# Side-chain preferences of a minibinder against ribosomal protein uL22

A surface that mixes aromatic and aliphatic side chains with lysines and glutamates poses a double problem: a binder must cover the nonpolar groups while accommodating the charges beside them. The largely helical site studied here, on large ribosomal subunit protein uL22 from Candidatus Portiera aleyrodidarum, was such a surface.

Target sequence: MEEVSAKFCGVRLSAQKARLVANQIRGKSVYRALEILNFSSKKASDIIKKTLKSVMYNAKKNNGMKIEKLIISGIWINEGKSLKRNLPRAKGRNDSIIKRTCHINIRVKEKNR

Starting sequence of the 70-residue minibinder: SSELYNKIFKILVELSKILSKDQLYEIVGEIIFIYILADDFNEDFKPSEEEDQEFTLFIKRSMEYIDSLQ

Computed backbone of the complex, before any changes:
Amino acid sequence: MEEVSAKFCGVRLSAQKARLVANQIRGKSVYRALEILNFSSKKASDIIKKTLKSVMYNAKKNNGMKIEKLIISGIWINEGKSLKRNLPRAKGRNDSIIKRTCHINIRVKEKNR
Amino acid sequence: SSELYNKIFKILVELSKILSKDQLYEIVGEIIFIYILADDFNEDFKPSEEEDQEFTLFIKRSMEYIDSLQ
């Protein structure tokens, strides 16, 4: 079974916020996922939409897959590097500005049948 | 624009008289691809939230229509 992936690294978005949106679209067809993302006003939705469009393009262009048959077989969010000078090793409260980042991973496959 | 999508939908309905459901789904898939391609390759054209929503509603309408065919 052939699968295609795309990754968007170092996105200025917390992994928690990204996972909330990812959970809404996991397992859905790409066009249903686009509907959910386009009718959402969340920053995470816009960013995940960019990643989804990339994987759709790659699937069609590079692998000859049919857009109408694509489903999201996987979407997962990894925490990225925080944009702050204090590292969590001290376990102190990071009360200053912390600019969290994440990595967005989307995998699609053609729906059989 | 919604006028364009209404015209495309009418064409899809006419095509349904001579094409199979699978062929109709493929046409919609190509329309989706053209839409995402235009967004990625034309920095001067970036669809607004309204345009994305209109496009999405057109896709939903089209897929539901094709699903309903015998």

The binder initially engaged the target through two helices. Helix 2 lay along target Lys53, Met56, Tyr57, Lys60, Ile67 and Glu68, while helix 3 met target Tyr31, Glu35, Asn38, Phe39 and Lys49. Each variant was made from, and compared with, the best design so far, termed the incumbent. All structures and outcomes below were predicted by a model, and none was tested by experiment.

## 1. K60R

Predicted affinity after K60R stood above that of the starting design, and the variant became the incumbent. In helix 3, binder Lys60 had formed a salt bridge with target Glu35 while lying near the like-charged target Arg32. Arginine kept both relationships and also rested against Glu35, which may explain the gain. Nearby contacts shifted too: binder Asp52 gained a backbone hydrogen bond with target Asn38, whereas binder Thr56 lost its hydrogen bond to that residue.

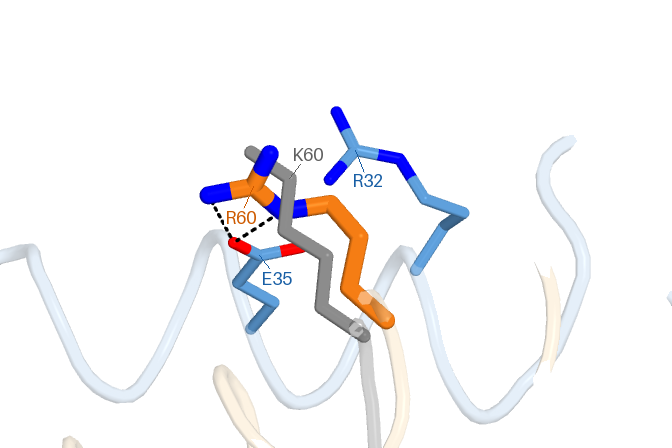
K60R beside target Arg32 and Glu35, with the old side chain in gray, the new one in orange and target residues in blue. Dashes in these pictures mark polar contacts in a single prediction; the text goes by what most predictions agree on, which may be fewer bonds.

## 2. L57I

In modelled binding, L57I against the incumbent was a tie, and the edit was not kept. Leucine and isoleucine at this helix 3 position both lay against target Phe39, suggesting that the ring accepted an aliphatic partner with either branching pattern.

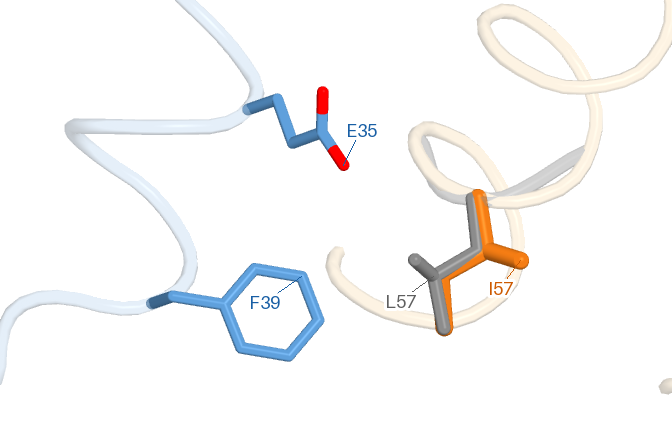
L57I with target Glu35 and Phe39.

## 3. I18N+M63L

When I18N+M63L was introduced, binding was predicted to weaken greatly, so the incumbent remained. Binder position 18, in helix 1, had no persistent target contact before or after. In helix 3, Leu63 met target Tyr31 as methionine had, but binder Ile59 lost that ring and binder Asp52 lost its backbone hydrogen bond with target Asn38. Asparagine may have disturbed the binder's fold, or leucine the seating of helix 3; the pair could not distinguish these explanations.

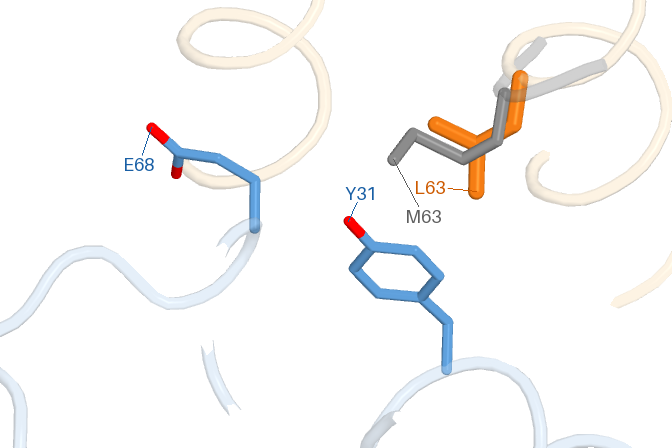
M63L with target Tyr31 and Glu68.

## 4. T56L

According to the model, binding after T56L moved downward from the incumbent, and the edit was set aside. Binder Thr56, in helix 3, had touched target Leu34 and Glu35, and leucine reached target Asn38 as well. However, binder Asp52 and Gln53 both lost their hydrogen bonds with Asn38. The larger side chain probably crowded a polar network worth more than the added contact.

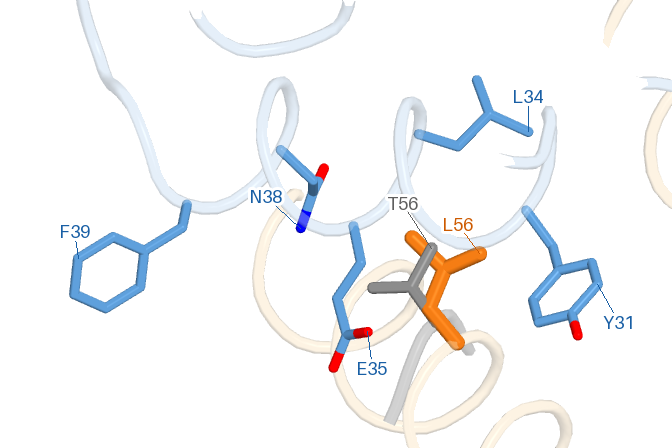
T56L among target Tyr31, Leu34, Glu35, Asn38 and Phe39.

## 5. F33Q

Put simply, F33Q was predicted to make the binder hold far less tightly, and phenylalanine was retained. From helix 2, binder Phe33 had lain against target Tyr57, Lys60 and Ile67. Glutamine kept the latter two but lost Tyr57, and binder Tyr25 parted from target Glu68. A polar amide was apparently a poor substitute for a broad ring beside the target tyrosine.

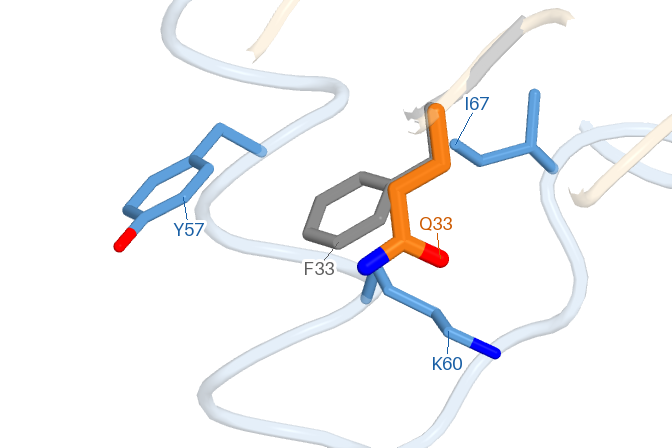
F33Q with target Tyr57, Lys60 and Ile67.

## 6. Q53T+L57H

Computed affinity after Q53T+L57H stood far below that of the incumbent, and neither edit was kept. In helix 3, Gln53 had hydrogen-bonded to the backbone of target Asn38 and, with binder Leu57, covered target Phe39. The shorter threonine only grazed Phe39, and histidine made no lasting target contact. Loss of the hold on this patch probably explained the decline, although each edit's share was unresolved.

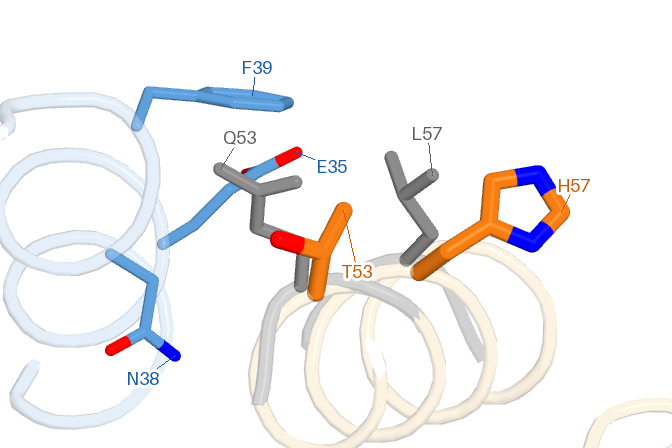
Q53T+L57H with target Glu35, Asn38 and Phe39.

## 7. T56S

Between T56S and the incumbent, the predicted advantage in binding went to the variant, which was carried forward. Serine gave up threonine's contact with target Leu34, stayed against target Glu35 and formed a hydrogen bond to target Asn38. Taken with T56L, this suggested that binder position 56 suited a small hydroxyl-bearing residue better than a larger nonpolar one.

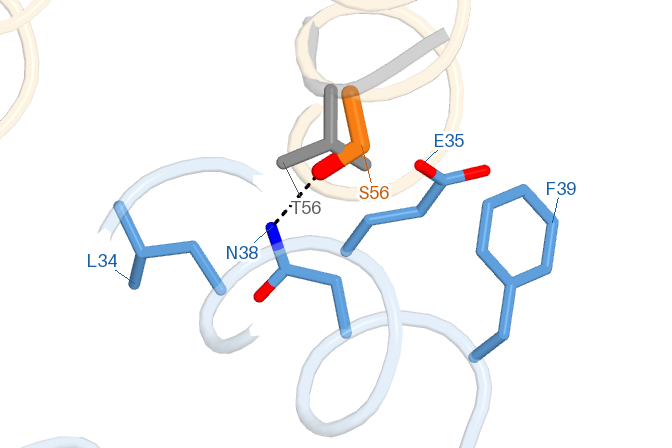
T56S with target Leu34, Glu35, Asn38 and Phe39.

## 8. M63N

With M63N introduced, binding was expected to weaken sharply, and methionine stayed. Both side chains touched target Tyr31, so no lost contact explained the result. Plausibly, the short polar amide covered the aromatic ring less well than a long, flexible, nonpolar side chain did.

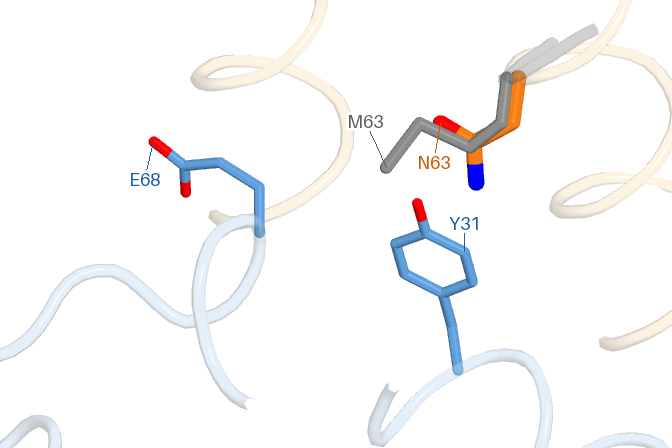
M63N with target Tyr31 and Glu68.

## 9. D40E

In the model, binding after D40E moved neither up nor down, leaving the incumbent in place. Neither acid at this helix 2 position engaged the target consistently. Binder Phe41 came against target Tyr57, but without evident benefit.

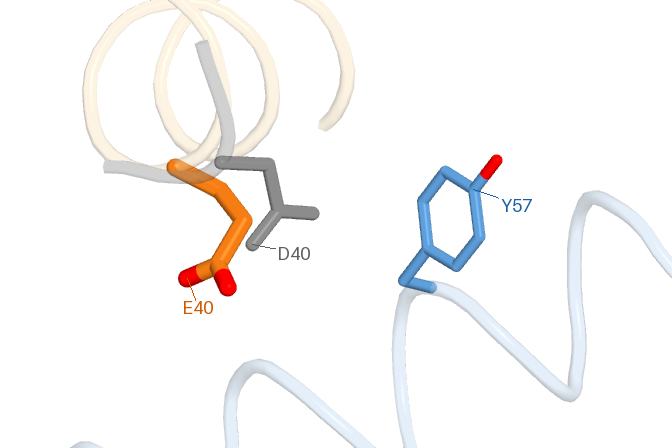
D40E with target Tyr57.

## 10. L37V

In plain terms, L37V left the binder's predicted grip much as before, and it was not adopted. Valine at this helix 2 position preserved leucine's contact with target Tyr57, while binder Phe41 joined that ring and binder Phe33 reached target Lys61. The full length of leucine therefore seemed unnecessary.

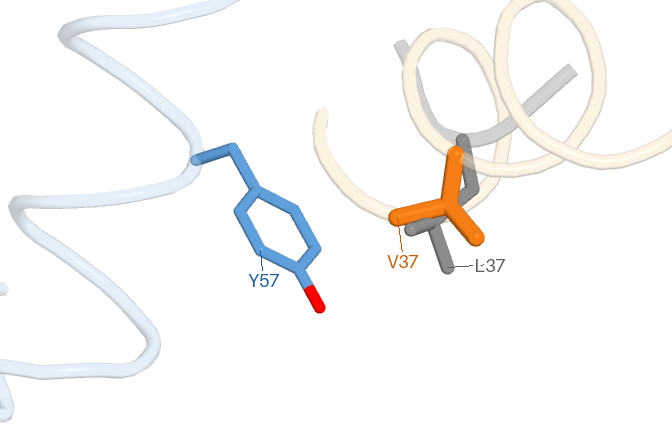
L37V with target Tyr57.

## 11. D39K

Modelled affinity after D39K stood far below the incumbent's, and the edit was discarded. Binder Asp39, in helix 2, had formed a salt bridge with target Lys53. Lysine removed that pairing and put a positive charge near target Lys49 and Lys53, most likely exchanging attraction for repulsion.

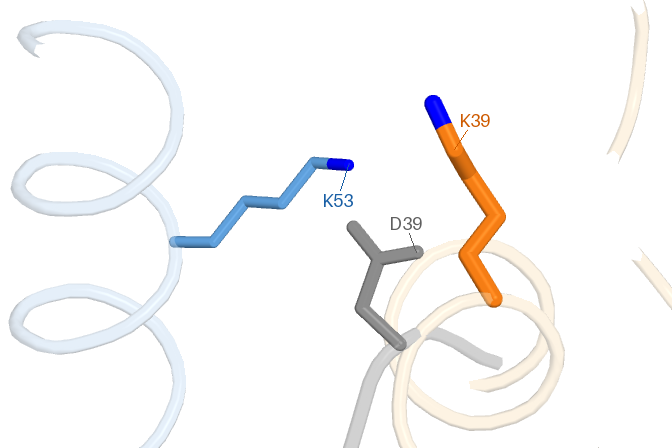
D39K with target Lys53.

## 12. F33Q

When F33Q was compared with the incumbent that now carried Ser56, the predicted advantage lay with the incumbent, which was retained. Glutamine again kept target Lys60 and Ile67 but lost target Tyr57. The penalty was clear, though less severe than before, and its recurrence supported a role for contact between the aromatic rings.

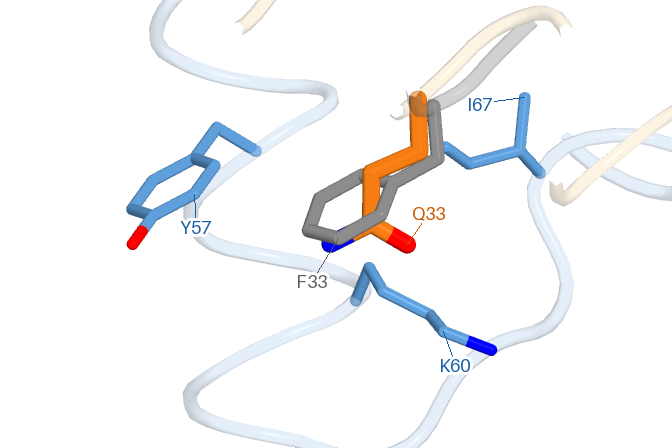
F33Q beside target Tyr57, Lys60 and Ile67.

## 13. L37E+D40M

On introduction of L37E+D40M, binding was predicted to improve, and both edits entered the incumbent. Binder Glu37 lay against target Tyr57 as leucine had. Binder Met40 reached target Lys53 and Tyr57, where aspartate had made no stable contact, and binder Phe41 also met Tyr57. Methionine can cover both a ring and the hydrocarbon stem of a lysine, while glutamate may suit a lysine-rich neighbourhood. Neither edit was tried alone, so the credit belonged to the pair.

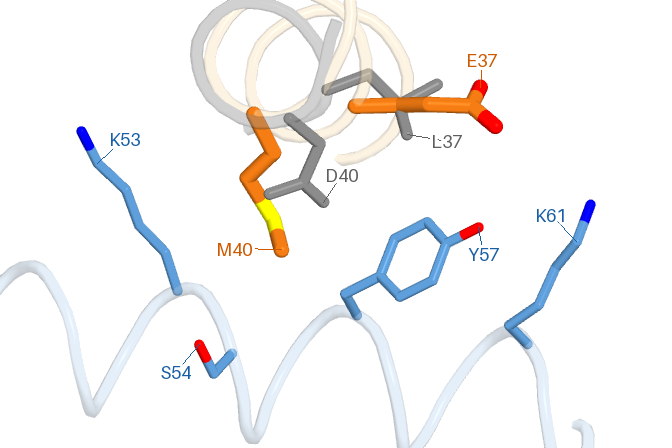
L37E+D40M with target Lys53, Ser54, Tyr57 and Lys61.

## 14. I36K+D39W

By the model's estimate, binding after I36K+D39W moved steeply downward, and the incumbent stood. In helix 2, Ile36 had nestled against target Lys53 and Met56, and binder Asp39 had paired with Lys53. The variant could not be placed reliably on the target, so its contacts were unknown. Charging a nonpolar contact and replacing a salt-bridging acid with a bulky ring were both plausible causes.

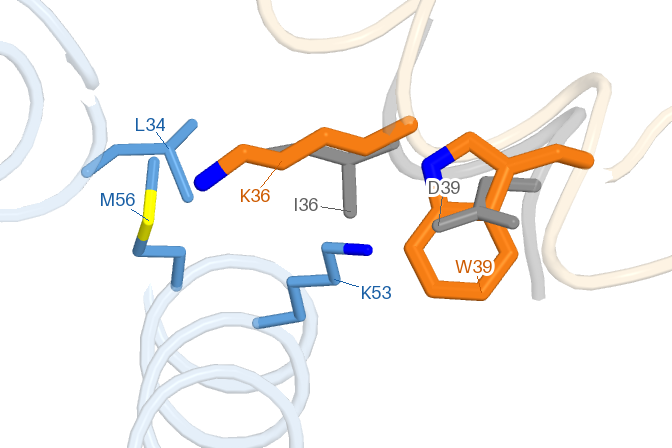
I36K+D39W laid onto the earlier design's pose, with target Leu34, Lys53 and Met56.

## 15. Y25R

Simply stated, the binder was predicted to stick about as tightly with Y25R as without it, and tyrosine was kept. Both residues at this helix 2 position leaned on target Glu68. Arginine supplied a complementary charge, but no salt bridge appeared.

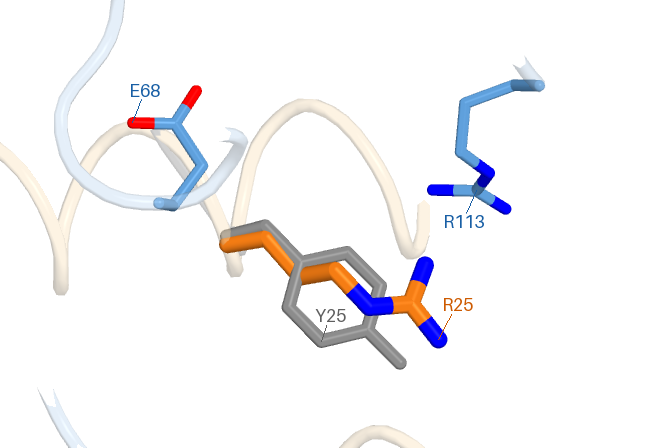
Y25R with target Glu68 and Arg113.

## 16. E26R

Predicted affinity after E26R stood level with that of the incumbent, which was unchanged. Binder Glu26, in helix 2, had formed a salt bridge with target Lys66, a loop residue. Arginine lay along Lys66 and paired with target Glu68 instead, while approaching the positive charges of target Lys60 and Lys66. These gains and costs may have cancelled, or the position may have contributed little.

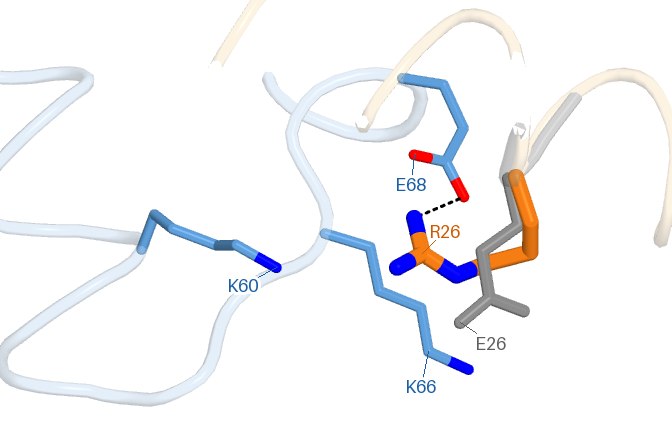
E26R with target Lys60, Lys66 and Glu68.

## 17. E30Y

E30Y and the incumbent tied in computed binding, so glutamate remained. Binder Glu30, in helix 2, had formed a salt bridge with target Lys60, whereas tyrosine found no regular partner. The bridge apparently added little, as is common when water competes for surface charges.

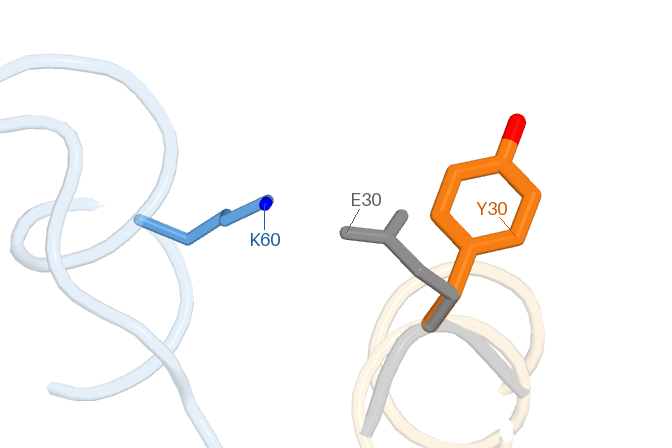
E30Y with target Lys60.

## 18. E26M

With E26M in place, binding was predicted to stay about the same, and the edit was not taken up. Methionine gave up the salt bridge to target Lys66 and only brushed that residue and target Glu68. Similar outcomes for acidic, basic and nonpolar side chains suggested that binder position 26 was permissive.

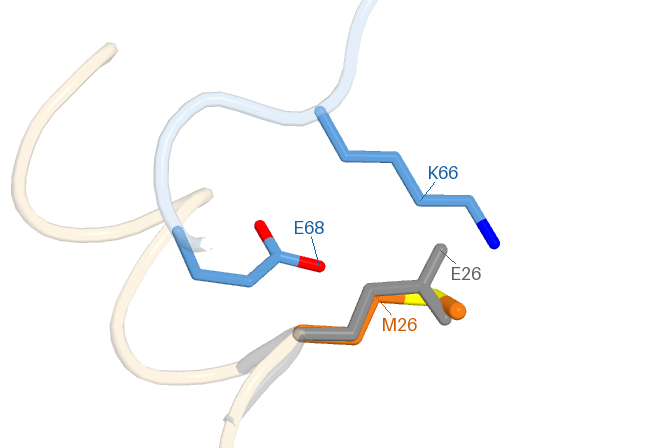
E26M with target Lys66 and Glu68.

## The final design and the preferences of the site

The best design overall carried L37E+D40M+T56S+K60R. Its predicted binding was far better than that of the start, and its interface was modelled with confidence.

Final sequence: SSELYNKIFKILVELSKILSKDQLYEIVGEIIFIYIEADMFNEDFKPSEEEDQEFSLFIRRSMEYIDSLQ

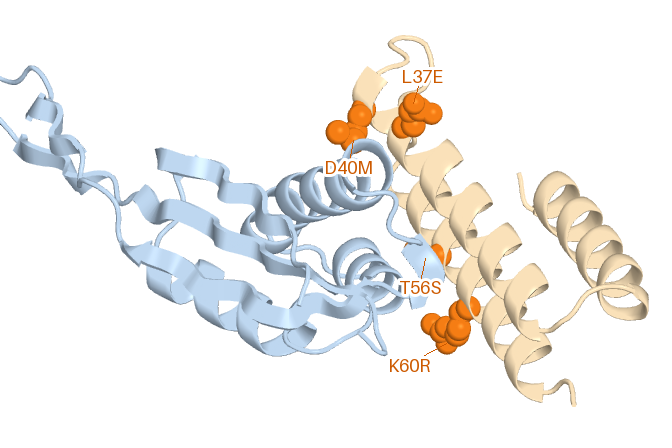
The final complex, with the target in pale blue, the binder in pale orange and side chains that differ from the start as orange spheres.

On binder helix 2, the predictions favored an aromatic ring at position 33 against target Tyr57 and an acid at position 39 opposite target Lys53. They also favored binder Glu37 and Met40 together around that tyrosine. Nonpolar Ile36 of the binder appeared worth preserving, although it was changed only alongside Asp39. Binder positions 25, 26 and 30 tolerated the replacements tried, so a salt bridge alone did not mark a position as important.

On binder helix 3, the predictions favored a small hydrogen-bonding serine at position 56 beside target Asn38, arginine over lysine at position 60 facing target Glu35, and methionine at position 63 on target Tyr31. Around target Asn38 and Phe39, they supported keeping binder Gln53 together with leucine or isoleucine at position 57. They disfavored polar amides at binder positions 33 and 63, nonpolar bulk at position 56, and a positive charge at position 39.